Antibody replacements against an N-acetyltransferase domain-containing protein

The target was an N-acetyltransferase domain-containing protein, or possibly one domain of it: MASTDEQHLAAPVPELHGDGIRLRMWDADSDADVADWLRGITDPEFQRWNTPLKPVTDLDSARESLRTKARETVEGTSVTYCVVDATSGAVLGSIGLQAIEPVLSVGRVGYWVLPEARGRRVAVRALNLASRWAHTQLRLHRLELGHALGHDASCRVAELCGYRYEGTLRGAMFASGRHDDFRDVHLHGRLATDPVPS

The starting antibody Fv, numbered sequentially along each chain, was: VH: EVQLVESGGGLVQPGGSLRLSCAASGFTDDNYEIHWVRQAPGKGLEWVASIFSLRGLTYYADSVKGRFTISADTSKNTAYLQMNSLRAEDTAVYYCARDERRKLIPSNGMAYWGQGTLVTVSS VL: DIQMTQSPSSLSASVGDRVTITCRASQSIDDFVAWYQQKPGKAPKLLIYSASYLASGVPSRFSGSRSGTDFTLTISSLQPEDFATYYCQQYYGNLYTFGQGTKVEIK

Predicted complex (target, then binder):
């Protein structure tokens, strides 16, 4: 069923390691992974700041969401990692690179952290690790991070990871769980040529 | 069949210039990295320069930065290494190499190599 | 600047021997290591990438592993065609480095 052209040329997406975490692929065939994906996407704090285009509301839709992410990774349009604790293997959250445009050498980063993993700098650690990989292994010159206006924690994570504030995009995301309501977005950017945060 | 063929090597005096070419054939994707790797007589491998063909992002070893320029002409499926201000220590076989062809998720090492072209810098 | 310190510089072995070659990185580089085989007068050939994955067409007697910043290439049962020079290479950042090489010679 897979195309012989793509299957023959595909290479595995590497796991990334550092700073006490590991970034691995989500596994749509793992009931535990599907449950954690659903739990992250349906968390009230996630939903306060995000309104998904395609709702994920149960285990079946969560599994299909992960299958779609896997296909997008094969196609090279996105990469979606599961963030796990390096010692215990416990799922801490997710970080992804979407809207990859190789001609423009740009990608967009998004993440979320499970409630029990908050306050442990998981987002900072995952964002630094993924950003290094995206710049050096995917050869992306520019990485973008957008967050809802007022999401101060995400703004601080972006700044700590060297993502400079570049502007407020008017009405650039859905709001309130509705596709007829809009909110402004802080846009941050990081270039491969920027000084490394350390 | 996938091939890389280097050309342009030869004898040149110190301070001189030389341009190497790496012609690629049999690849179906024009989104790739080309690397130049050199090997001095009796010595090991030394990475020299890389180019990401679509955007022209370039990287150089410190030993050649400012003297060598890597470039690509996608219409000819060819990469170039312009070598200026050549020194005796630049004497080596120069290989071009490329990763396994993929969309944008990068590789798995330098899977394809040319046969090499000899550059001799001698007075 | 990431250095790859390869050892030994040479070794002598017989057909059928287990051969182990080590590279140490000067800093953490995750699994971004490749191994190459080179025979005299020939271009290098990729054996292993991402520390442990076999490249296409490479016999299963070759394997790679990582422990921290130490990387190992193993040939489980040396064959006559395996007498060559082997190089490790890091590709963690944008600037690549090779180890100095290990020559595997017939005993």
């Amino acid at each position: 069923m897979a195309s012989t052209d793509e299957q023959h040329l595909a290479a595995p997406v590497p796991e990334l390691h550092g700073d006490g975490i590991r970034l691995r692929m989500w596994d749509a065939d793992s009931d535990a992974d599907v449950a954690d994906w659903l739990r992250g996407i349906t968390d009230p704090e996630f939903q306060r700041w995000n309104t998904p285009l395609k709702p994920v509301t149960d285990l079946d839709s969560a599994r299909e969401s992960l299958r779609t992410k896997a296909r997008e990774t094969v196609e090279g349009t996105s990469v979606t990692y599961c963030v796990v604790d390096a010692t215990s293997g416990a799922v801490l959250g997710s970080i992804g690179l979407q809207a990859i445009e190789p001609v423009l050498s740009v990608g967009r980063v998004g993440y979320w952290v499970l409630p029990e993993a908050r306050g442990r700098r998981v987002a900072v650690r995952a964002l630094n690790l993924a950003s290094r990989w995206a710049h050096t292994q995917l050869r992306l010159h520019r990485l973008e991070l957008g967050h809802a206006l007022g999401h101060d924690a995400s703004c601080r994570v972006a700044e700590l990871c060297g993502y400079r504030y570049e502007g407020t995009l008017r009405g650039a995301m859905f709001a309130s769980g509705r596709h007829d309501d809009f909110r402004d977005v802080h846009l941050h950017g990081r270039l491969a040529t920027d000084p490394v945060p350390s | 069949e996938v091939q890389l063929v280097e050309s342009g090597g030869g004898l040149v005096q110190p301070g001189g210039s030389l341009r190497l070419s790496c012609a690629a054939s049999g690849f179906t994707d024009d989104n790739y990295e080309i690397h130049w790797v050199r090997q001095a007589p009796g010595k090991g491998l030394e990475w020299v320069a890389s180019i990401f063909s679509l955007r022209g992002l370039t990287y150089y070893a410190d030993s050649v930065k400012g003297r060598f320029t890597i470039s690509a002409d996608t219409s000819k499926n060819t990469a170039y290494l312009q070598m200026n201000s050549l020194r005796a220590e630049d004497t080596a076989v120069y290989y071009c190499a490329r990763d396994e062809r993929r969309k944008l998720i990068p590789s798995n090492g330098m899977a394809y190599w040319g046969q090499g072209t000899l550059v001799t810098v001698s007075s | 600047d990431i250095q790859m310190t390869q050892s030994p510089s040479s070794l002598s072995a017989s057909v059928g021997d287990r051969v182990t070659i080590t590279c140490r990185a000067s800093q953490s580089i995750d699994d971004f290591v490749a191994w190459y085989q080179q025979k005299p007068g020939k271009a290098p050939k990729l054996l292993i990438y991402s520390a442990s994955y076999l490249a296409s067409g490479v016999p299963s007697r070759f394997s790679g592993s990582r422990s921290g910043t130490d990387f190992t290439l193993t040939i489980s049962s040396l064959q006559p065609e395996d007498f060559a020079t082997y190089y490790c290479q890091q590709y963690y950042g944008n600037l690549y480095t090779f180890g100095q090489g290990t020559k595997v010679e017939i005993k």

All structures and binding outcomes here were computed, not measured.

The first mutant changed heavy glutamate 33 to proline and light tyrosine 91 to phenylalanine. Glu33, in CDR-H1, had formed a salt bridge with target Arg139, while the backbone of Tyr91, in CDR-L3, had hydrogen-bonded to target Gln137. The mutant was a poorer predicted binder than the start and could not be placed reliably on the target. Losing the negative charge was a plausible cause, though the replacements were not tested separately.

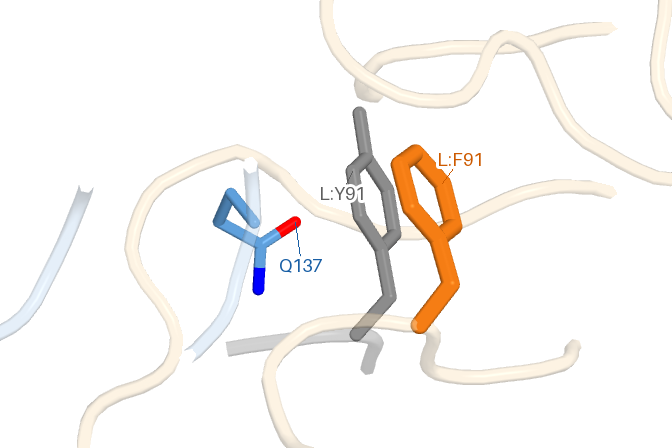
Light tyrosine 91 to phenylalanine near target Gln137, with the old side chain gray, the new one orange and target residues blue. Throughout, dashed lines are the polar contacts of just the one model drawn; the description keeps to bonds found in a majority of the models.

Heavy arginine 102 to tyrosine altered a CDR-H3 residue that had rested against target Leu9. This was predicted to be advantageous, and the mutant became the best design so far. Tyr102 lay against target His8, and heavy Lys103 gained contact with target Gly76. An aromatic ring may have suited the histidine surface better than a flexible, charged chain.

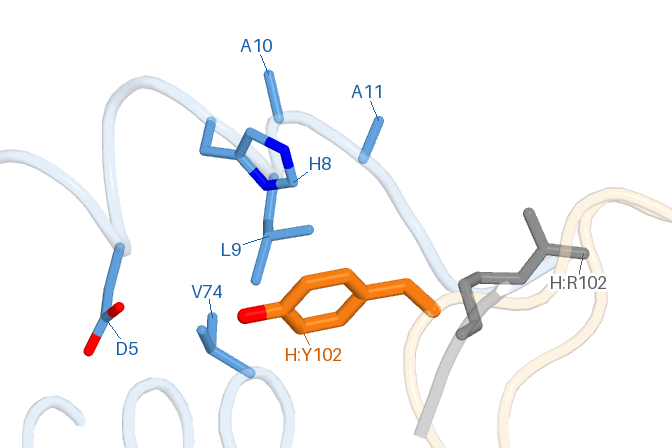
Heavy arginine 102 to tyrosine near target His8, Leu9 and Val74.

With Tyr102 in place, heavy glutamate 33 to aspartate shortened the salt-bridge partner of target Arg139. Predicted affinity was much lower, and no dependable binding arrangement emerged. The charge was preserved, so reach probably mattered in this orientation of the antibody.

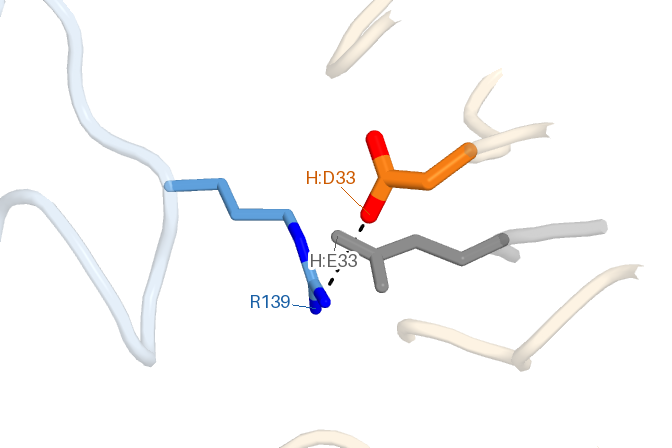
Heavy glutamate 33 to aspartate beside target Arg139.

Heavy isoleucine 105 to leucine moved the branch point of a CDR-H3 side chain that had touched target Val13. The replacement was predicted to be very damaging and left the docking uncertain. Both residues are hydrophobic and equal in size, suggesting that shape mattered within the loop as it then stood.

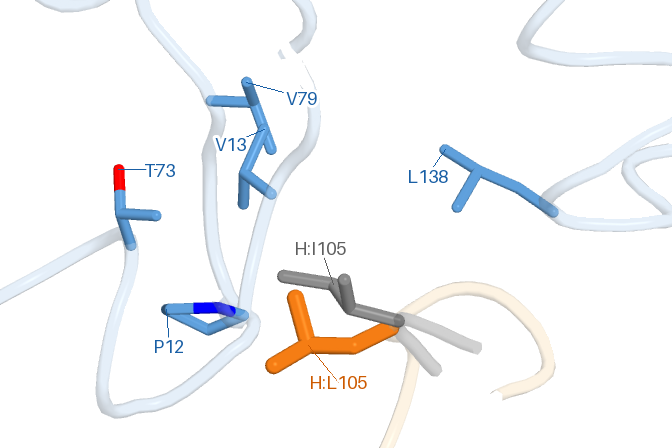
Heavy isoleucine 105 to leucine near target Val13, Thr73 and Leu138.

Another mutant combined heavy arginine 101 to lysine, heavy tyrosine 102 to tryptophan and light aspartate 31 to phenylalanine. On the target, Arg101 had hydrogen-bonded to the Gln137 backbone near Arg139, Tyr102 had contacted His8, and Asp31 had grazed His17. This was a far poorer predicted binder, without a trustworthy complex. No single replacement could be blamed.

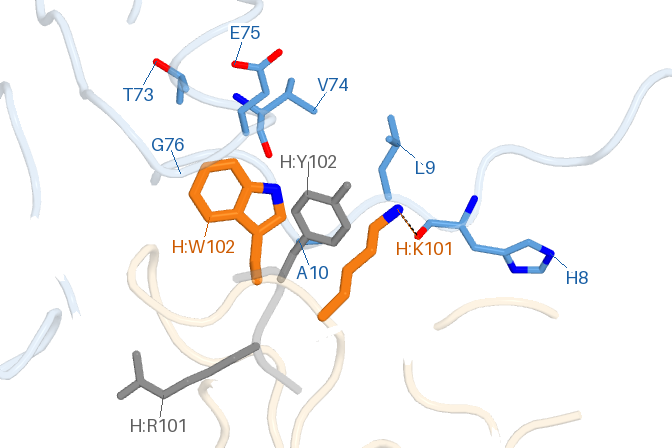
Heavy arginine 101 to lysine and tyrosine 102 to tryptophan, with target His8, Leu9 and Val74.

Heavy arginine 101 to tyrosine removed a positive charge close to target Arg139, along with the residue that had bonded to the target's Gln137 backbone. Predicted affinity fell sharply, and the antibody found no convincing position. Arginine's reach and hydrogen bonding may have outweighed any repulsion between the like charges.

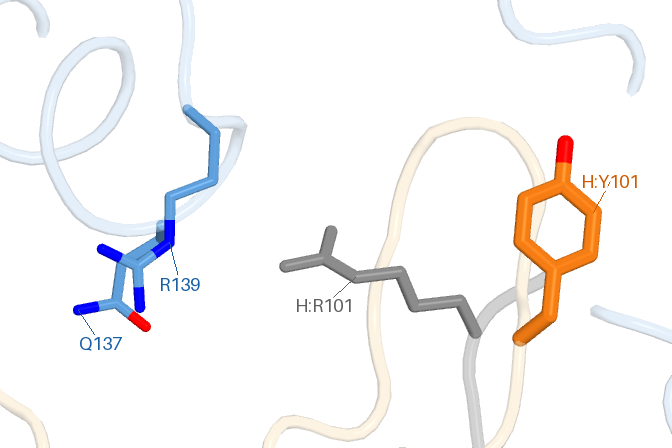
Heavy arginine 101 to tyrosine beside target Gln137 and Arg139.

Heavy asparagine 108 to arginine lengthened a CDR-H3 residue with no consistent target contact. The result was a poorer predicted binder. Arg108 hydrogen-bonded to the backbone of target Leu9, and the antibody shifted. Heavy Leu104 gained packing, but heavy Lys103 lost target Glu75, heavy Ile105 lost target Val13, and light Asn94 lost its bond to target Arg139. These losses apparently outweighed the gains.

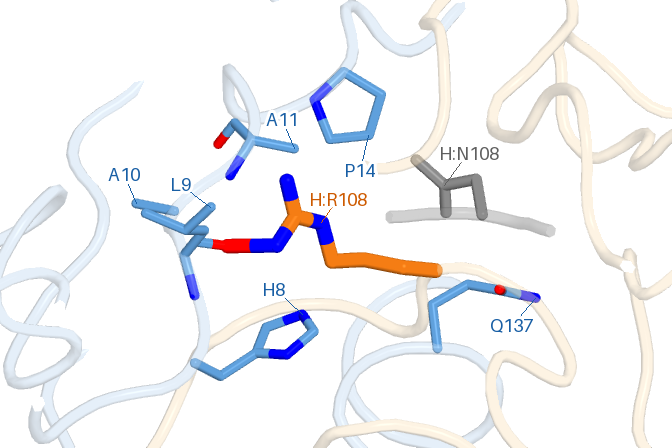
Heavy asparagine 108 to arginine near target Leu9, Ala10 and Ala11.

Heavy glutamate 33 to aspartate was then paired with heavy asparagine 108 to arginine, changing the partner of target Arg139 and a residue without a regular contact. Together they were predicted to be very damaging. The complex was poorly defined, as with Asp33 alone, so Arg108 offered no evident compensation.

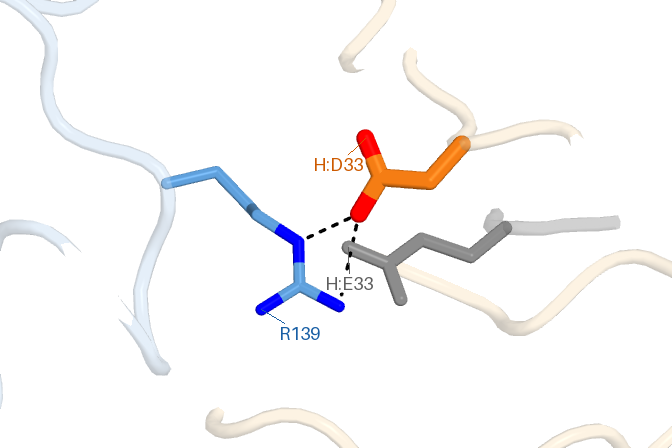
Heavy glutamate 33 to aspartate, from the paired mutant, beside target Arg139.

Light glycine 93 to asparagine added a side chain in CDR-L3, where glycine had only brushed the target helix at Arg132, Thr136 and Gln137. Predicted affinity was far lower, with no reliable placement. There may have been little room here, or the loop may have needed a backbone conformation that favors glycine.

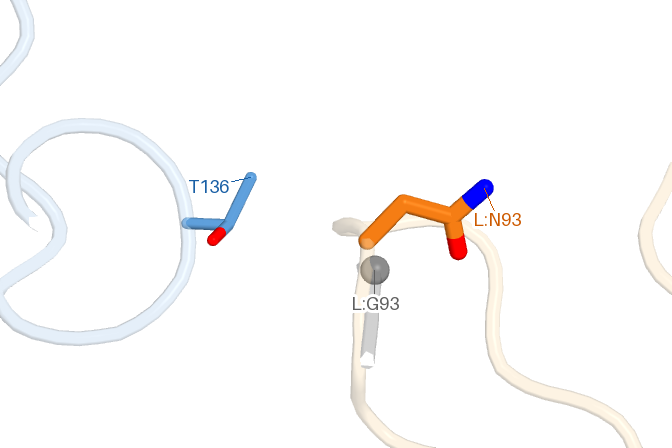
Light glycine 93 to asparagine beside target Thr136.

Light asparagine 94 to tryptophan put a bulky ring where a small amide had hydrogen-bonded to target Arg139. This made a much poorer predicted binder whose position remained unresolved. Tryptophan lacks the side-chain oxygen that can accept a bond from arginine, and it may also have crowded the site.

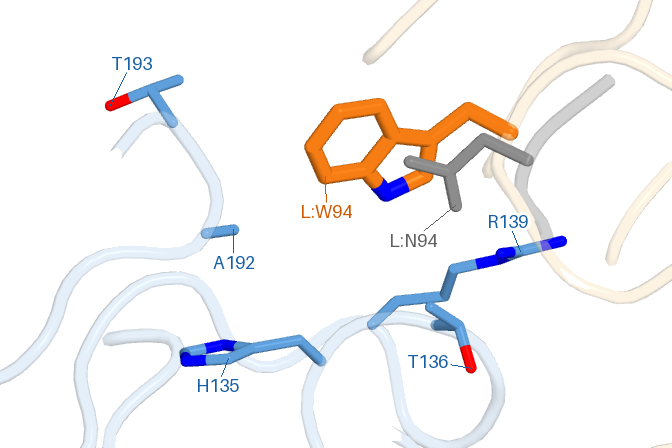
Light asparagine 94 to tryptophan near target Thr136 and Arg139.

Light aspartate 31 to glutamine neutralized and lengthened a CDR-L1 residue that had only skimmed target His17. The replacement was predicted to be damaging, and the docking became doubtful. So slight an original contact did not explain the result.

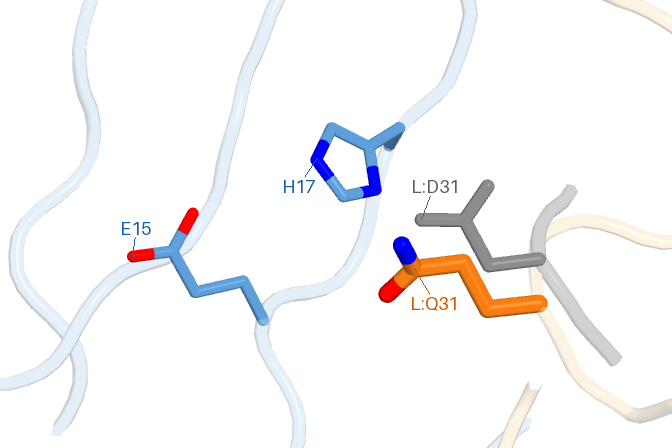
Light aspartate 31 to glutamine near target Glu15 and His17.

Light glycine 93 to arginine placed a long, charged side chain at the glancing contact with target Arg132, Thr136 and Gln137. Predicted affinity dropped steeply, and no credible complex formed. Since neutral asparagine had fared similarly, space or backbone geometry was a likelier reason than charge.

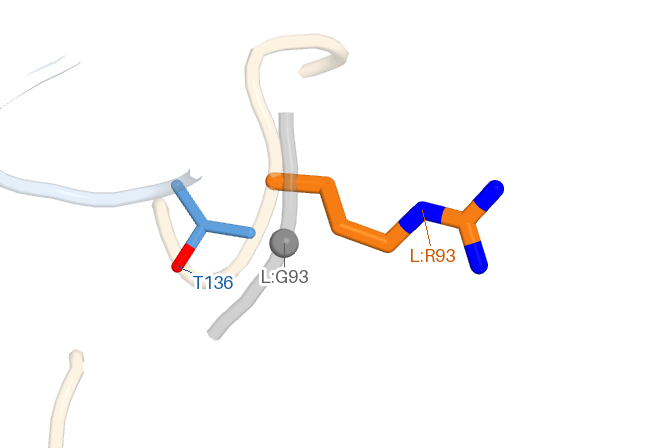
Light glycine 93 to arginine beside target Thr136.

Heavy tyrosine 102 to phenylalanine removed the hydroxyl from the ring lying against target His8. The mutant was a poorer predicted binder. Phe102 still touched His8, but heavy Lys103 lost target Gly76 and heavy Ile105 lost target Val13. The ring alone was apparently insufficient, and the hydroxyl may have helped position the loop.

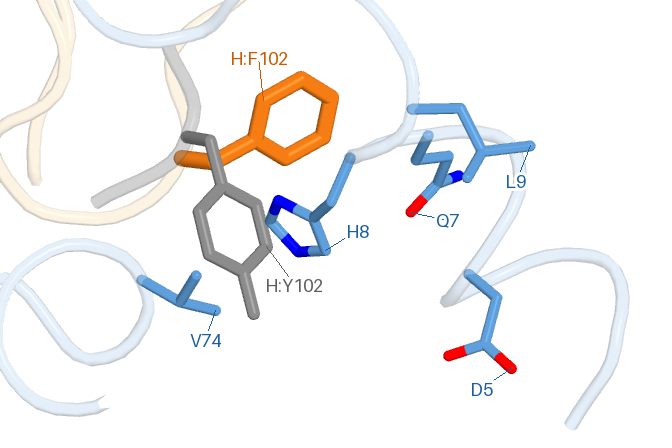
Heavy tyrosine 102 to phenylalanine near target His8, Leu9 and Val74.

Heavy asparagine 31 to aspartate was combined with light aspartate 31 to serine. The former residue had made no lasting target contact, and the latter had lightly touched target His17. Predicted affinity was lower. Neither new residue engaged the target, although heavy Arg55 gained bonds to the backbone of target Leu138 and Arg139, and heavy Arg101 no longer lay near Arg139. These contacts did not account for the decline.

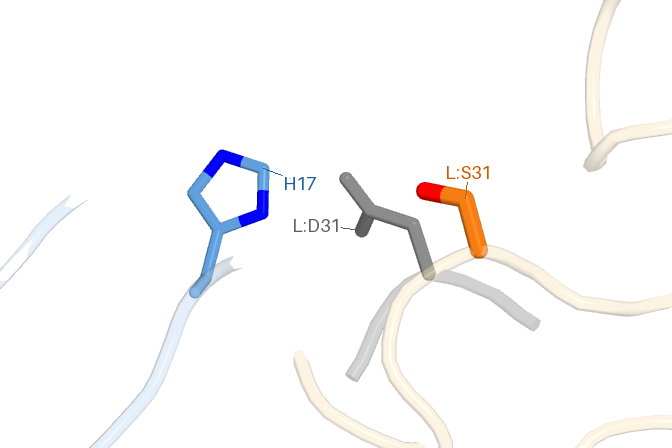
Light aspartate 31 to serine near target His17.

Heavy isoleucine 105 to leucine was next joined by heavy proline 106 to valine. These CDR-H3 neighbors had contacted target Val13 and Gln137, respectively. The pair was predicted to be advantageous and became the best design so far. The antibody shifted, with Leu105 settling against target Gly76, Ile100, Pro102 and Leu138, and Val106 taking over Val13. Heavy Arg55 also bonded to the target's Arg139 backbone, and heavy Tyr102 reached target Pro12. Given the result for Leu105 alone, removing proline probably let the loop rearrange and seat leucine on this largely hydrophobic patch. Val106 was never tested by itself.

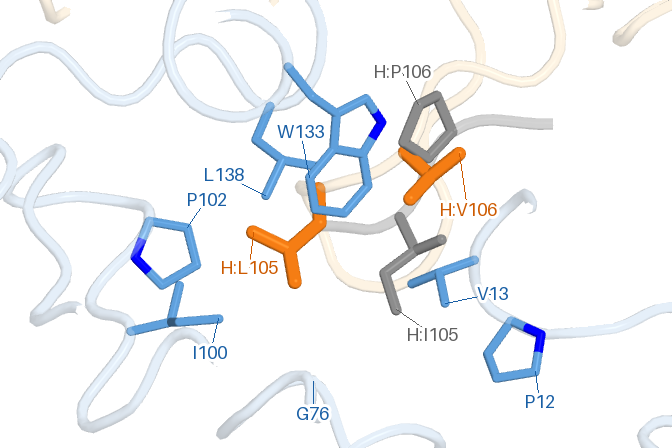
Heavy isoleucine 105 to leucine and proline 106 to valine near target Val13, Ile100, Pro102 and Leu138.

On that background, a mutant changed heavy glycine 56 to leucine in CDR-H2, and heavy serine 107 to asparagine and asparagine 108 to arginine in CDR-H3. None of the old residues had touched the target consistently. Predicted affinity was higher, making this the best design so far. Of the new residues, only Arg108 reached the target, grazing Ala10. As the antibody shifted again, heavy Leu105 gained target Val13 and Thr73 but lost Ile100, and light Tyr49 met target Ala11. Heavy Tyr102 left target Pro12, and light Phe32 left target Trp133. The benefit was probably indirect and could not be assigned to one replacement.

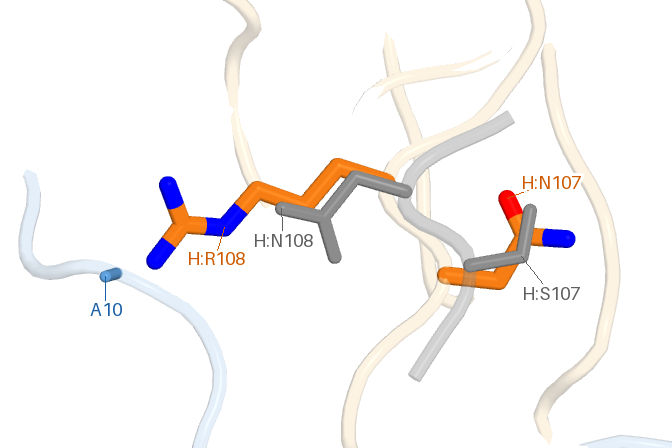
Heavy serine 107 to asparagine and asparagine 108 to arginine near target Ala10.

Heavy glutamate 33 to aspartate was then combined with heavy leucine 104 to arginine. Glu33 had paired with target Arg139, and Leu104 had nestled against target Pro102 and Leu138. This mutant was a poorer predicted binder. Asp33 kept the salt bridge, showing that it could reach in this setting, while Arg104 retained Pro102 but lost Leu138. Heavy Tyr59 also lost target Arg139, and heavy Tyr102 lost target Val74. A charge on the hydrophobic patch may have hurt, but either replacement could have contributed.

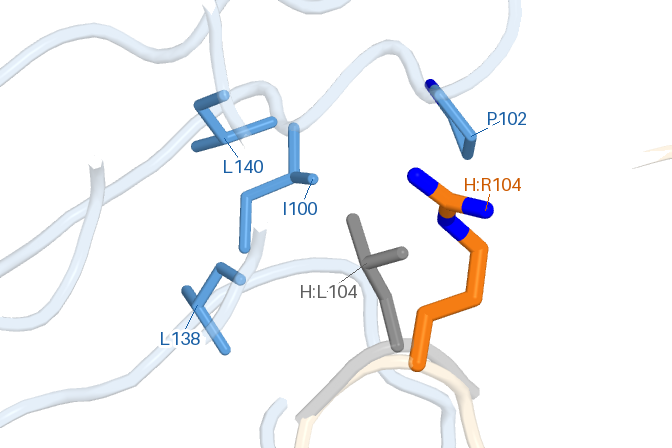
Heavy leucine 104 to arginine among target Ile100, Pro102, Leu138 and Leu140.

The best design overall carried heavy Leu56, Tyr102, Leu105, Val106, Asn107 and Arg108, with the light chain unchanged. It was a far better predicted binder than the start, though its interface was modelled with only moderate confidence. Its sequence was: VH: EVQLVESGGGLVQPGGSLRLSCAASGFTDDNYEIHWVRQAPGKGLEWVASIFSLRLLTYYADSVKGRFTISADTSKNTAYLQMNSLRAEDTAVYYCARDERYKLLVNRGMAYWGQGTLVTVSS VL: DIQMTQSPSSLSASVGDRVTITCRASQSIDDFVAWYQQKPGKAPKLLIYSASYLASGVPSRFSGSRSGTDFTLTISSLQPEDFATYYCQQYYGNLYTFGQGTKVEIK

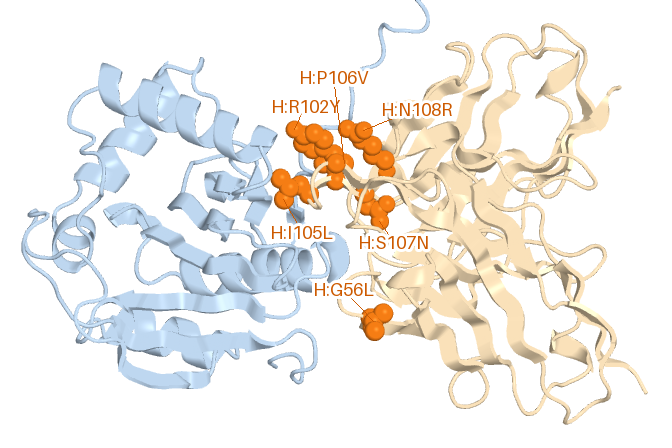
The final complex, with the target pale blue, the binder pale orange and side chains that differ from the start as orange spheres.

On this target, the predictions favored surrounding Arg139 with an acidic partner at heavy Glu33, hydrogen-bond acceptors at light Asn94 and Tyr96, and aromatic rings at heavy Phe52 and Tyr59. They also favored retaining heavy Arg101 and light Tyr91 and Tyr92, which bonded to target Gln137, and heavy Arg55, which bonded to the target's Arg139 backbone. Light Asp30 at target His17 and light Phe32 at target Pro14 and Leu16 persisted but were never varied.

The target surface around Val13, Pro102 and Leu138 was best matched by aliphatic side chains at heavy positions 104 to 106, with Leu105 favored only alongside Val106. Tyrosine was preferred at heavy 102, where it ultimately bonded to the backbone of target Val74. The predictions argued against shortening heavy Glu33, adding a side chain at light Gly93, putting a bulky ring at light 94, or replacing heavy Arg101 or light Asp31. They favored judging CDR-H3 replacements in combination, since heavy Leu105 and Arg108 were each predicted to be damaging alone, yet both belonged to the best design.